# A nanobody against a bacterial pyridoxamine 5'-phosphate oxidase putative domain-containing protein

Target sequence: MAHPPPLLDAEQAAFISSGLSISAAACQPGALPNLARATGCRVSTDRCTVTLLLSRPASAALLQDVADNGRIAVVFSEPDSHRTLQLKGTDAREVGLEPGDPARAQHHVDRFVARLEPLGYPVDVLRTLLACAPEDLAALAFTPSRGSFQTPGPEAGTPLRSAS

Starting nanobody (VHH) sequence: QWQLVESGGGLVQAGGSLRLSCTASGRRVRINAMGWYRQTAGNEREWVAYIFLNGLTNYADSVKGRFTISRDNAKNTVYLQMNSLKPEDTAVYYCAALTVVSDPSLEVDFGESWGQGTPVTVSS

Modelled complex:
Amino acid sequence: MAHPPPLLDAEQAAFISSGLSISAAACQPGALPNLARATGCRVSTDRCTVTLLLSRPASAALLQDVADNGRIAVVFSEPDSHRTLQLKGTDAREVGLEPGDPARAQHHVDRFVARLEPLGYPVDVLRTLLACAPEDLAALAFTPSRGSFQTPGPEAGTPLRSAS
Amino acid sequence: QWQLVESGGGLVQAGGSLRLSCTASGRRVRINAMGWYRQTAGNEREWVAYIFLNGLTNYADSVKGRFTISRDNAKNTVYLQMNSLKPEDTAVYYCAALTVVSDPSLEVDFGESWGQGTPVTVSS
């Protein structure tokens, strides 16, 4: 059976993997959302699965919400342009790390810091804020079911279309 | 239901200071990231400053050293302290926020919202 086309096209998959600011949110019924920052992202070759790399201690409440209900919203923001994509899923779950994931997280942090350094942020402070010990790393996977641009301006709120 | 509410604008002499506030009010909403933009008559909105949930900030070159953005997460409020104001800073100032809301059906949404705008006039 043919796989339905993925929501992400190739440019969008590369964008979200390029060392952006990544924030994830989930909630319990009737509760304020819990937020966590991701320190890495990988996209499957068919672009149907997005996997976030997170610090478990910093993400504990979000991970519990996801474990309970599978619902997640994630925004990927480029710091200098403010270009932002939101992806949402209903099947989010923790998965095992791949052997390359610790290196992927470090590369993500390096690229994110490189984006912020010309903007005047102190590198040492950024690395401290983004630090995650390898033993604390967790992987959270989901299938994007909806997406939109969240960049302030003319594209705000524009829904993503399935890749053809 | 929730909304962004701006305050703090007004008339000020050149060299003076103003502090703008933008508050996300309502249940089940958090501010993930927020920016201040400004618009003069006949022009597109111009980015001024941005702050993320973790406190990281960025500024347009035209305001660096004069404006400071900050946030109080307990109050869901972001501030823009504008010092050493110039006539060129005259504009309607808008907050724009990437907010996170939830509803009883477990839907969680990041959304973009804009405030109504607050006029700032800097007289020479």

The target site spans strands (Ala25, Arg37, Val75, Gln86, Lys88), a loop from Gln28 to Pro33, and a helical region (Phe112, Leu116, Leu126, Leu129). Numbering is sequential along each chain and follows no antibody scheme.

All structures here are modelled, and every binding effect is a prediction rather than a measurement. Each round alters the working design, meaning the best variant so far, and is compared with it.

## CDR3 and its neighbouring loops

Round 1. If Phe110Val is introduced, binding is predicted to weaken. This CDR3 change trades an aromatic ring for a small branched side chain. Neither the start nor the variant can be placed reliably on the target, so lost hydrophobic surface is only a possible explanation. Phe110 stays.

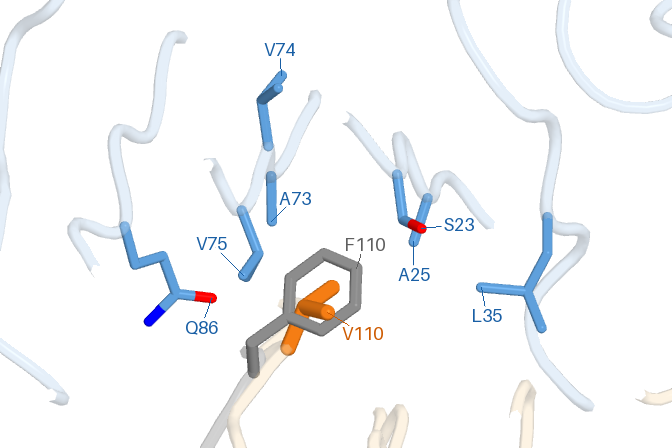
Phe110Val, with the old side chain gray, the new one orange, and target residues including Ala25, Leu35 and Val75 blue. Throughout, dashed lines are the polar contacts of just the one model drawn; only those that persist from model to model count as bonds in the text.

Round 2. With Val101Met, predicted binding is on par with the working design. The CDR3 side chain becomes longer but remains nonpolar. With no dependable pose, its contacts are unknown, and the change is not kept.

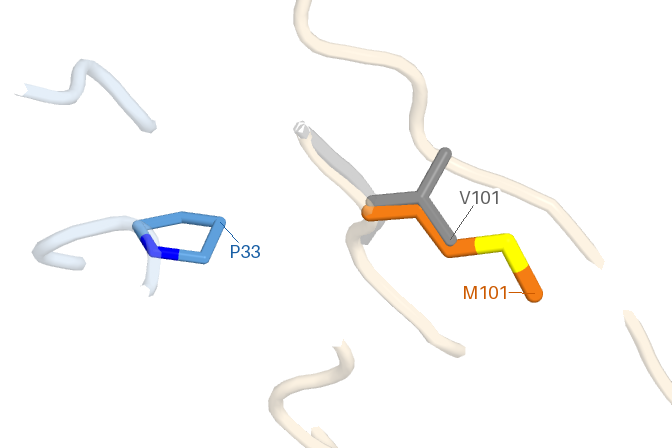
Val101Met, shown with target Pro33.

Round 3. Given Val100Met + Asp109Glu, the nanobody is expected to bind worse. Both CDR3 side chains lengthen while keeping their chemical character. The binding geometry is too uncertain to say which matters, and both changes are dropped.

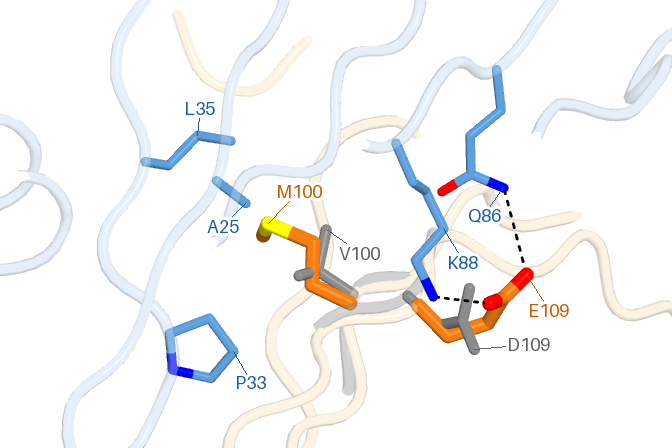
Val100Met + Asp109Glu, with target Ala25, Pro33, Leu35, Gln86 and Lys88.

Round 4. Variant Arg28Glu + Phe110Met is modelled as a poorer binder. It reverses a CDR1 charge and again removes the CDR3 ring. That agrees with round 1, but the pose is unresolved and either change could be responsible. The start remains the working design.

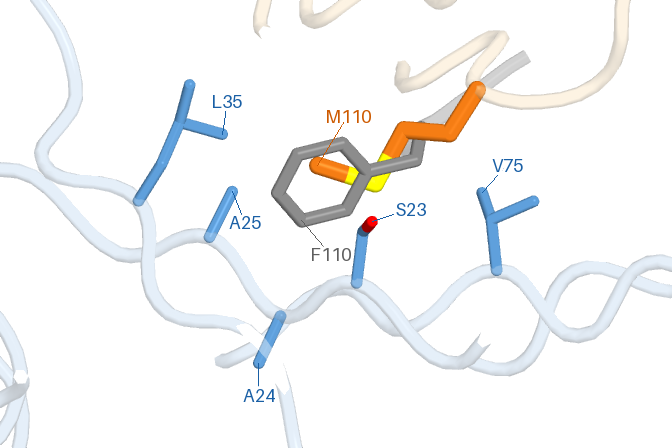
Phe110Met, with the old binder laid onto the new pose beside target Ser23, Ala25, Leu35 and Val75.

Round 5. If Arg30Trp + Asn54Phe is introduced, predicted binding improves. The nanobody now takes up a well-defined position. In CDR1, Trp30 rests against target Ser23, Leu35 and Arg37, while in CDR2, Phe54 meets target Phe112, Leu116, Tyr121, Leu126 and Leu129. A phenyl ring plausibly suits that oily patch better than a polar amide, although this round cannot divide the credit. Both changes are carried forward.

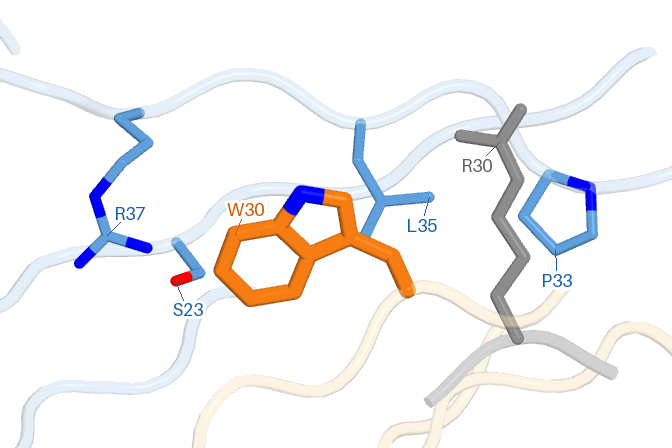
Arg30Trp, with target Ser23, Pro33, Leu35 and Arg37.

Round 6. With Ser105Gly + Glu112Pro, the binder is predicted to hold more loosely than the working design. In CDR3, Ser105 has no consistent partner and Glu112 touches target Ala156; after the changes, the pose becomes uncertain. Glycine frees the backbone and proline restricts it, so either might disturb the loop's shape. Neither is kept.

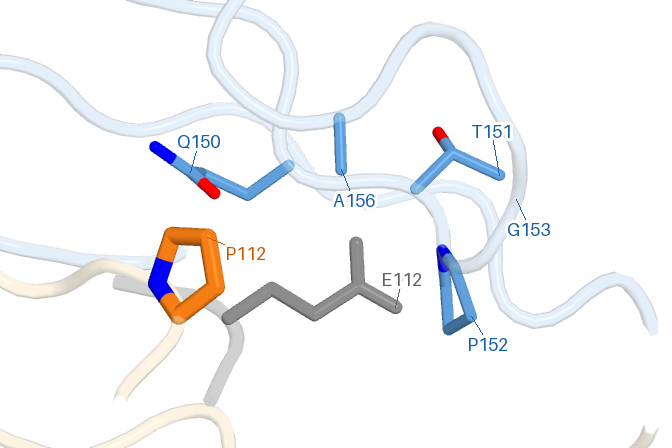
Glu112Pro, with target Gln150, Pro152 and Ala156.

## The CDR2 side of the interface

Round 7. Given Arg27Ile + Phe52Lys, the nanobody is expected to bind worse. Beforehand, Arg27 in CDR1 lies against target Leu32, and Phe52 in CDR2 against target Ser77 and Pro79. The variant has no reliable placement. Putting a charge where a ring was packed may be costly, though the CDR1 change could also contribute. The pair is discarded.

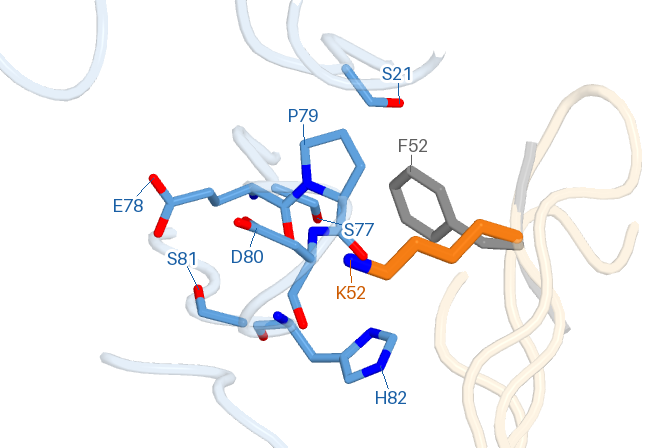
Phe52Lys, with the variant laid onto the earlier design's pose beside target Ser77, Pro79 and His82.

Round 8. Variant Leu53Ile + Asn58Gly is modelled as roughly equivalent to the working design. Within CDR2, residue 53 moves from target Phe112 to Arg37, and residue 58 goes from grazing target Asp80 and His82 to grazing Tyr121. Binder Phe54 exchanges target Leu126 for Arg37, binder Leu56 leaves target Leu119, and binder Asp109 loses its hydrogen bond to target Gln86. The interface seems to tolerate this reshuffling, but the changes are not adopted.

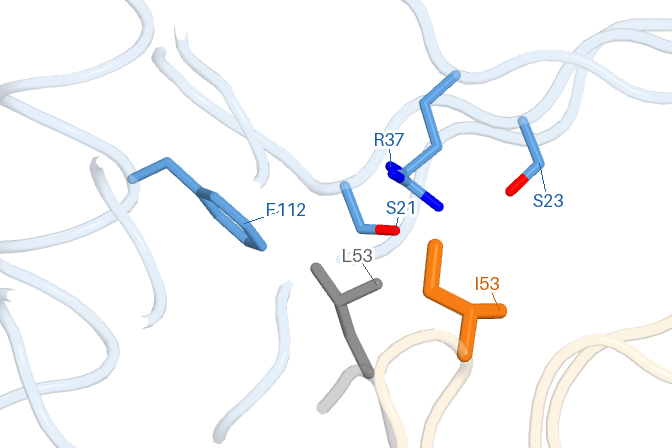
Leu53Ile, with target Ser21, Ser23, Arg37 and Phe112.

Round 9. If Phe54Asn + Thr99Gly is introduced, predicted binding weakens greatly. The ring that covers the target's helical patch is gone, and the pose is no longer trustworthy. Thr99 in CDR3 has no lasting target contact to lose, which points toward Phe54, although glycine could also unsettle the base of CDR3. Both changes are dropped.

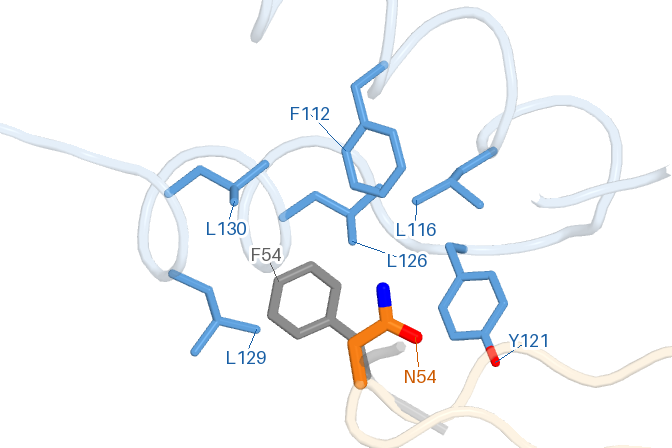
Phe54Asn, with the variant laid onto the earlier design's pose beside target Phe112, Leu116, Tyr121, Leu126 and Leu129.

## CDR3 along the target's strands

Round 10. With Leu106Gly + Val108Pro, the binder is predicted to hold more tightly. Leu106 leans on target Gln28, Pro29 and Arg71, whereas Gly106 only skims that area. Val108 touches target Ala25 and Pro33; Pro108 spreads across target Ala25, Ala26, Cys27, Arg71, Ile72 and Ala73, keeping the backbone hydrogen bond to target Lys88.

Nearby, the backbone of binder Ser105 gains a hydrogen bond to target Arg71 and binder Glu107 reaches target Lys88, while binder Asp109 loses its bond to target Gln86. A flexible glycine and a rigid proline may together help the loop settle onto the strands. Both join the working design.

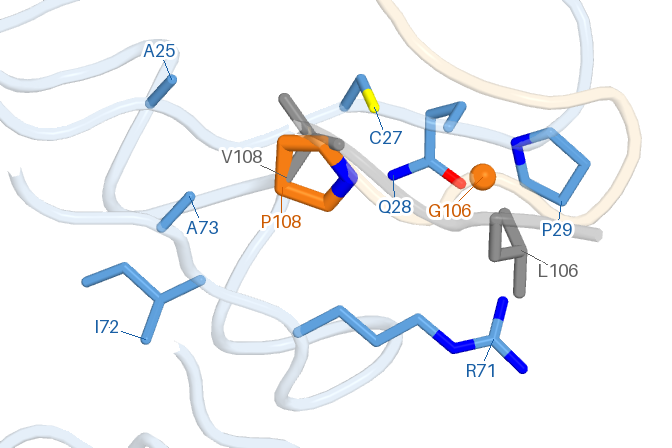
Leu106Gly + Val108Pro, with target Ala25, Cys27, Pro29, Arg71 and Ala73.

Round 11. Given Tyr50Lys + Pro108Trp, the nanobody is expected to bind far worse. In CDR2, Lys50 keeps the tyrosine's contact with target His82 but loses target Pro152. Trp108 retains the backbone bond but gives up target Ala25, Ile72 and Ala73. Binder Val100, Ser102 and Ser105 lose contacts with target Leu35, Cys27 and Arg71 respectively, although binder Asn32 gains a hydrogen bond to target Ser77. This round alone cannot assign the loss to either change, and neither is kept.

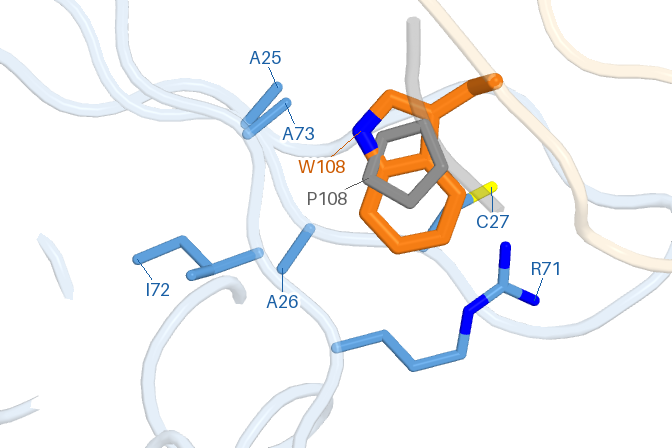
Pro108Trp, with target Ala25, Cys27, Arg71, Ile72 and Ala73.

Round 12. Variant Val100Met + Phe110Thr is modelled as a severely compromised binder. In the working design, Val100 sits against target Pro33 and Leu35. Phe110 covers target Ser23 to Ala25, Leu35, Ala73 to Val75, and Gln86, with which its backbone also forms a hydrogen bond. The variant has no settled pose. A small polar threonine probably cannot cover this broad, largely nonpolar surface, though Met100 may share the blame. The working design stands.

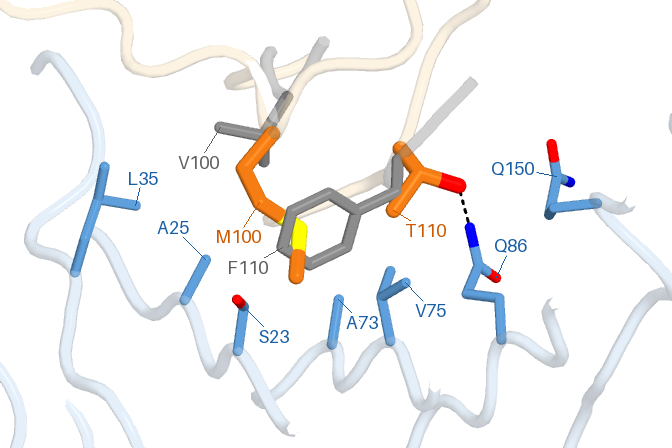
Val100Met + Phe110Thr, with target Ala25, Leu35, Ala73, Val75 and Gln86.

## CDR1 and CDR3 around the target's loop

Round 13. If Trp30Arg is introduced, predicted binding improves. Trp30 touches target Ser23, Leu35 and Val75 and hydrogen-bonds to that serine. The restored Arg30 lies along target Leu32 and Leu35 and bonds to the backbone of target Pro33. Binder Asn32 takes over the bond to Ser23, binder Arg28 reaches target Gly30, and binder Phe52 trades target His82 for Phe112.

Arginine may fit because its stem can pack against leucines while its tip donates hydrogen bonds. It is kept, and the result suggests that Asn54Phe drove the gain in round 5.

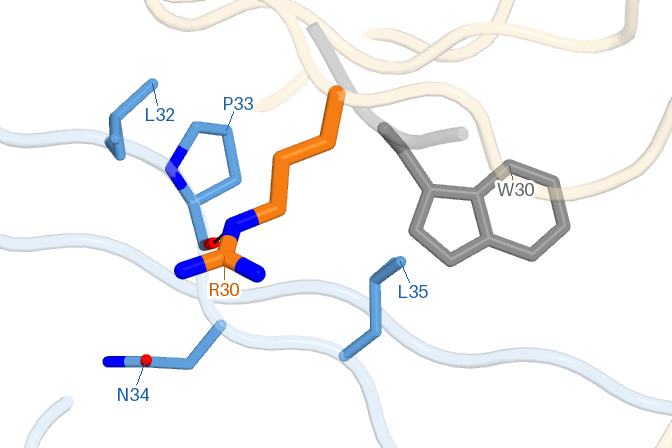
Trp30Arg, with the old binder laid onto the new pose beside target Leu32, Pro33 and Leu35.

Round 14. With Ser105Tyr + Phe110Leu, predicted binding is looser. Tyr105 keeps the backbone hydrogen bond to target Arg71 but lacks serine's side-chain bond. Leu110 still bonds to target Gln86 through its backbone, yet its packing shrinks to target Ala25, Ala73 and Val75. Binder Asn32 gains target Leu35, while binder Leu53 loses target Phe112. Either change could explain the decline, and both are dropped.

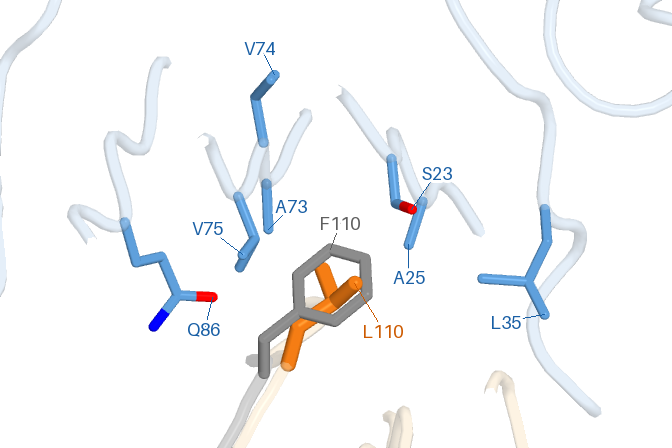
Phe110Leu, with target Ser23, Ala25, Leu35, Ala73 and Val75.

Round 15. Given Arg30Glu + Ser102Met, the nanobody is expected to bind much worse. Glu30 keeps only target Leu35. Met102 keeps target Cys27 but loses serine's contact with target Pro33 and its hydrogen bond to the target's Ala31 backbone. The pose shifts: new contacts form, including binder Arg27 with target Leu32, but binder Arg28 leaves target Gly30 and binder Phe52 leaves target Phe112 and Leu116. Neither new side chain normally donates a hydrogen bond, which may cost the grip on the target's loop. The pair is discarded.

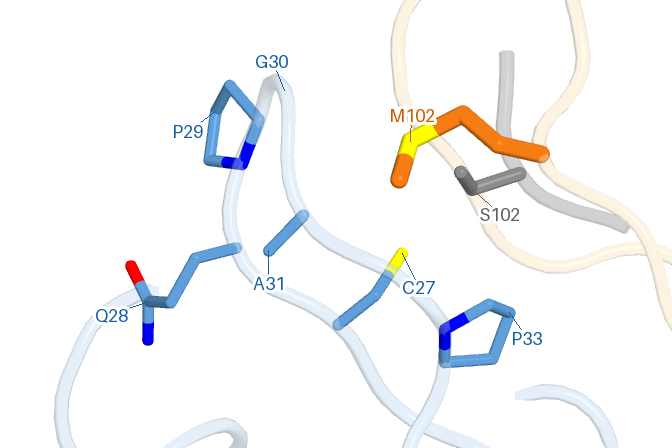
Ser102Met, with target Cys27, Ala31 and Pro33.

Round 16. Variant Ala33Glu + Pro104Asp is modelled as an improved binder. In CDR1, Ala33 has no regular partner, whereas Glu33 forms a salt bridge with target Arg37. In CDR3, residue 104 only brushes target Pro29 and Gly30, before and after. The new charge pair is the likelier cause, though it is not tested alone. Both changes are carried forward.

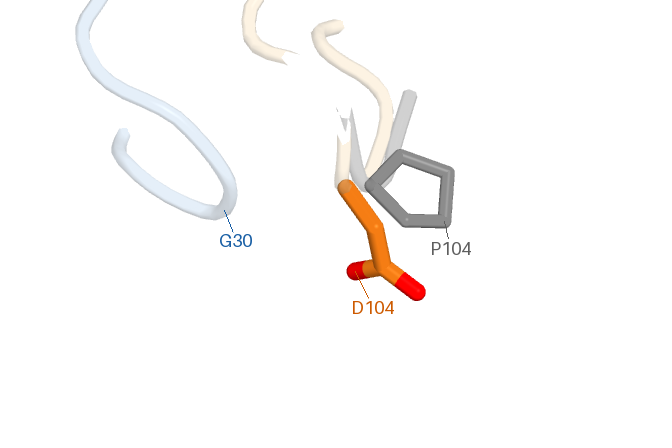
Pro104Asp, shown with target Gly30.

Round 17. If Pro108Trp is introduced alone, predicted binding stays about the same. Trp108 loses target Ile72 and Ala73, keeps the backbone bond to target Lys88, and adds a hydrogen bond to the target's Ala25 backbone. Other shifts may also balance: binder Gly106 gains a backbone bond to target Arg71, for example, while binder Ser102 leaves target Cys27. This implicates Tyr50Lys in round 11, although the working design has changed since then. Pro108 stays.

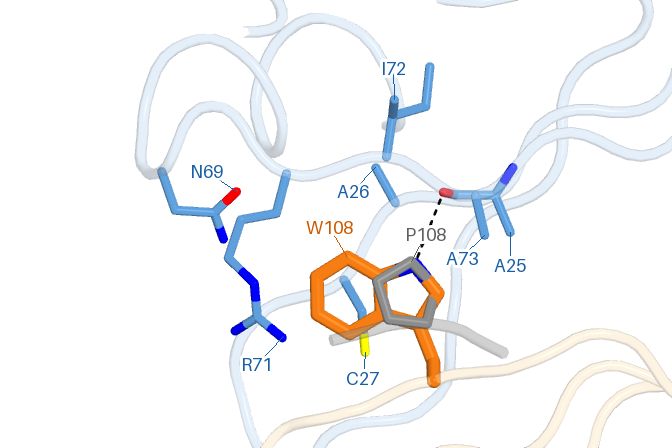
Pro108Trp, with target Ala25, Cys27, Asn69, Arg71 and Ala73.

## The whole interface

The best design overall comes from round 16 and differs from the start by Ala33Glu + Asn54Phe + Pro104Asp + Leu106Gly + Val108Pro. It has a confidently modelled interface and is predicted to bind far better than the start.

Final sequence: QWQLVESGGGLVQAGGSLRLSCTASGRRVRINEMGWYRQTAGNEREWVAYIFLFGLTNYADSVKGRFTISRDNAKNTVYLQMNSLKPEDTAVYYCAALTVVSDDSGEPDFGESWGQGTPVTVSS

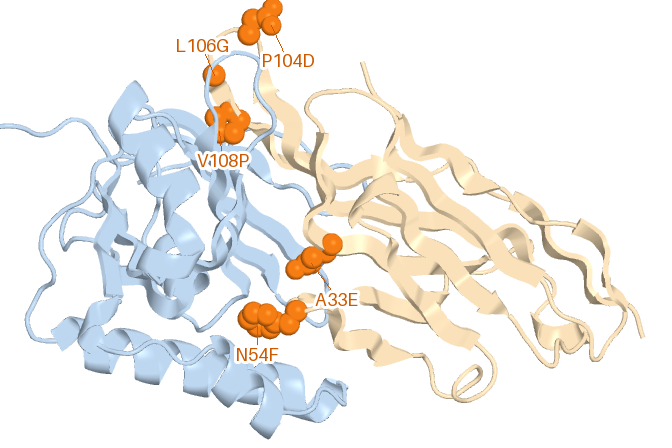
The final complex, with the target pale blue, the binder pale orange, and side chains that differ from the start as orange spheres.

On the target's strands, the predictions favor an aromatic ring at binder position 110 and glycine at 106 paired with proline at 108, where tryptophan is also tolerated. Acidic binder residues complement the basic ones nearby: Glu33 pairs with target Arg37, Glu107 with target Lys88 and Arg146, and Asp109 with target Lys88.

Over the helical patch, they favor a hydrophobic CDR2, with Phe52 against target Phe112, Leu116 and Tyr121, and Phe54 now against target Leu129 and Leu130. Along the target's loop, they favor side chains that can hydrogen-bond to its backbone, as binder Arg30 and Ser102 do.

The clearest things to avoid in the binder are losing the ring at 110 and placing tryptophan at 30. On the less direct evidence of paired changes, the predictions also disfavor lysine at 50 or 52, asparagine at 54, glutamate at 30, and methionine at 100 or 102.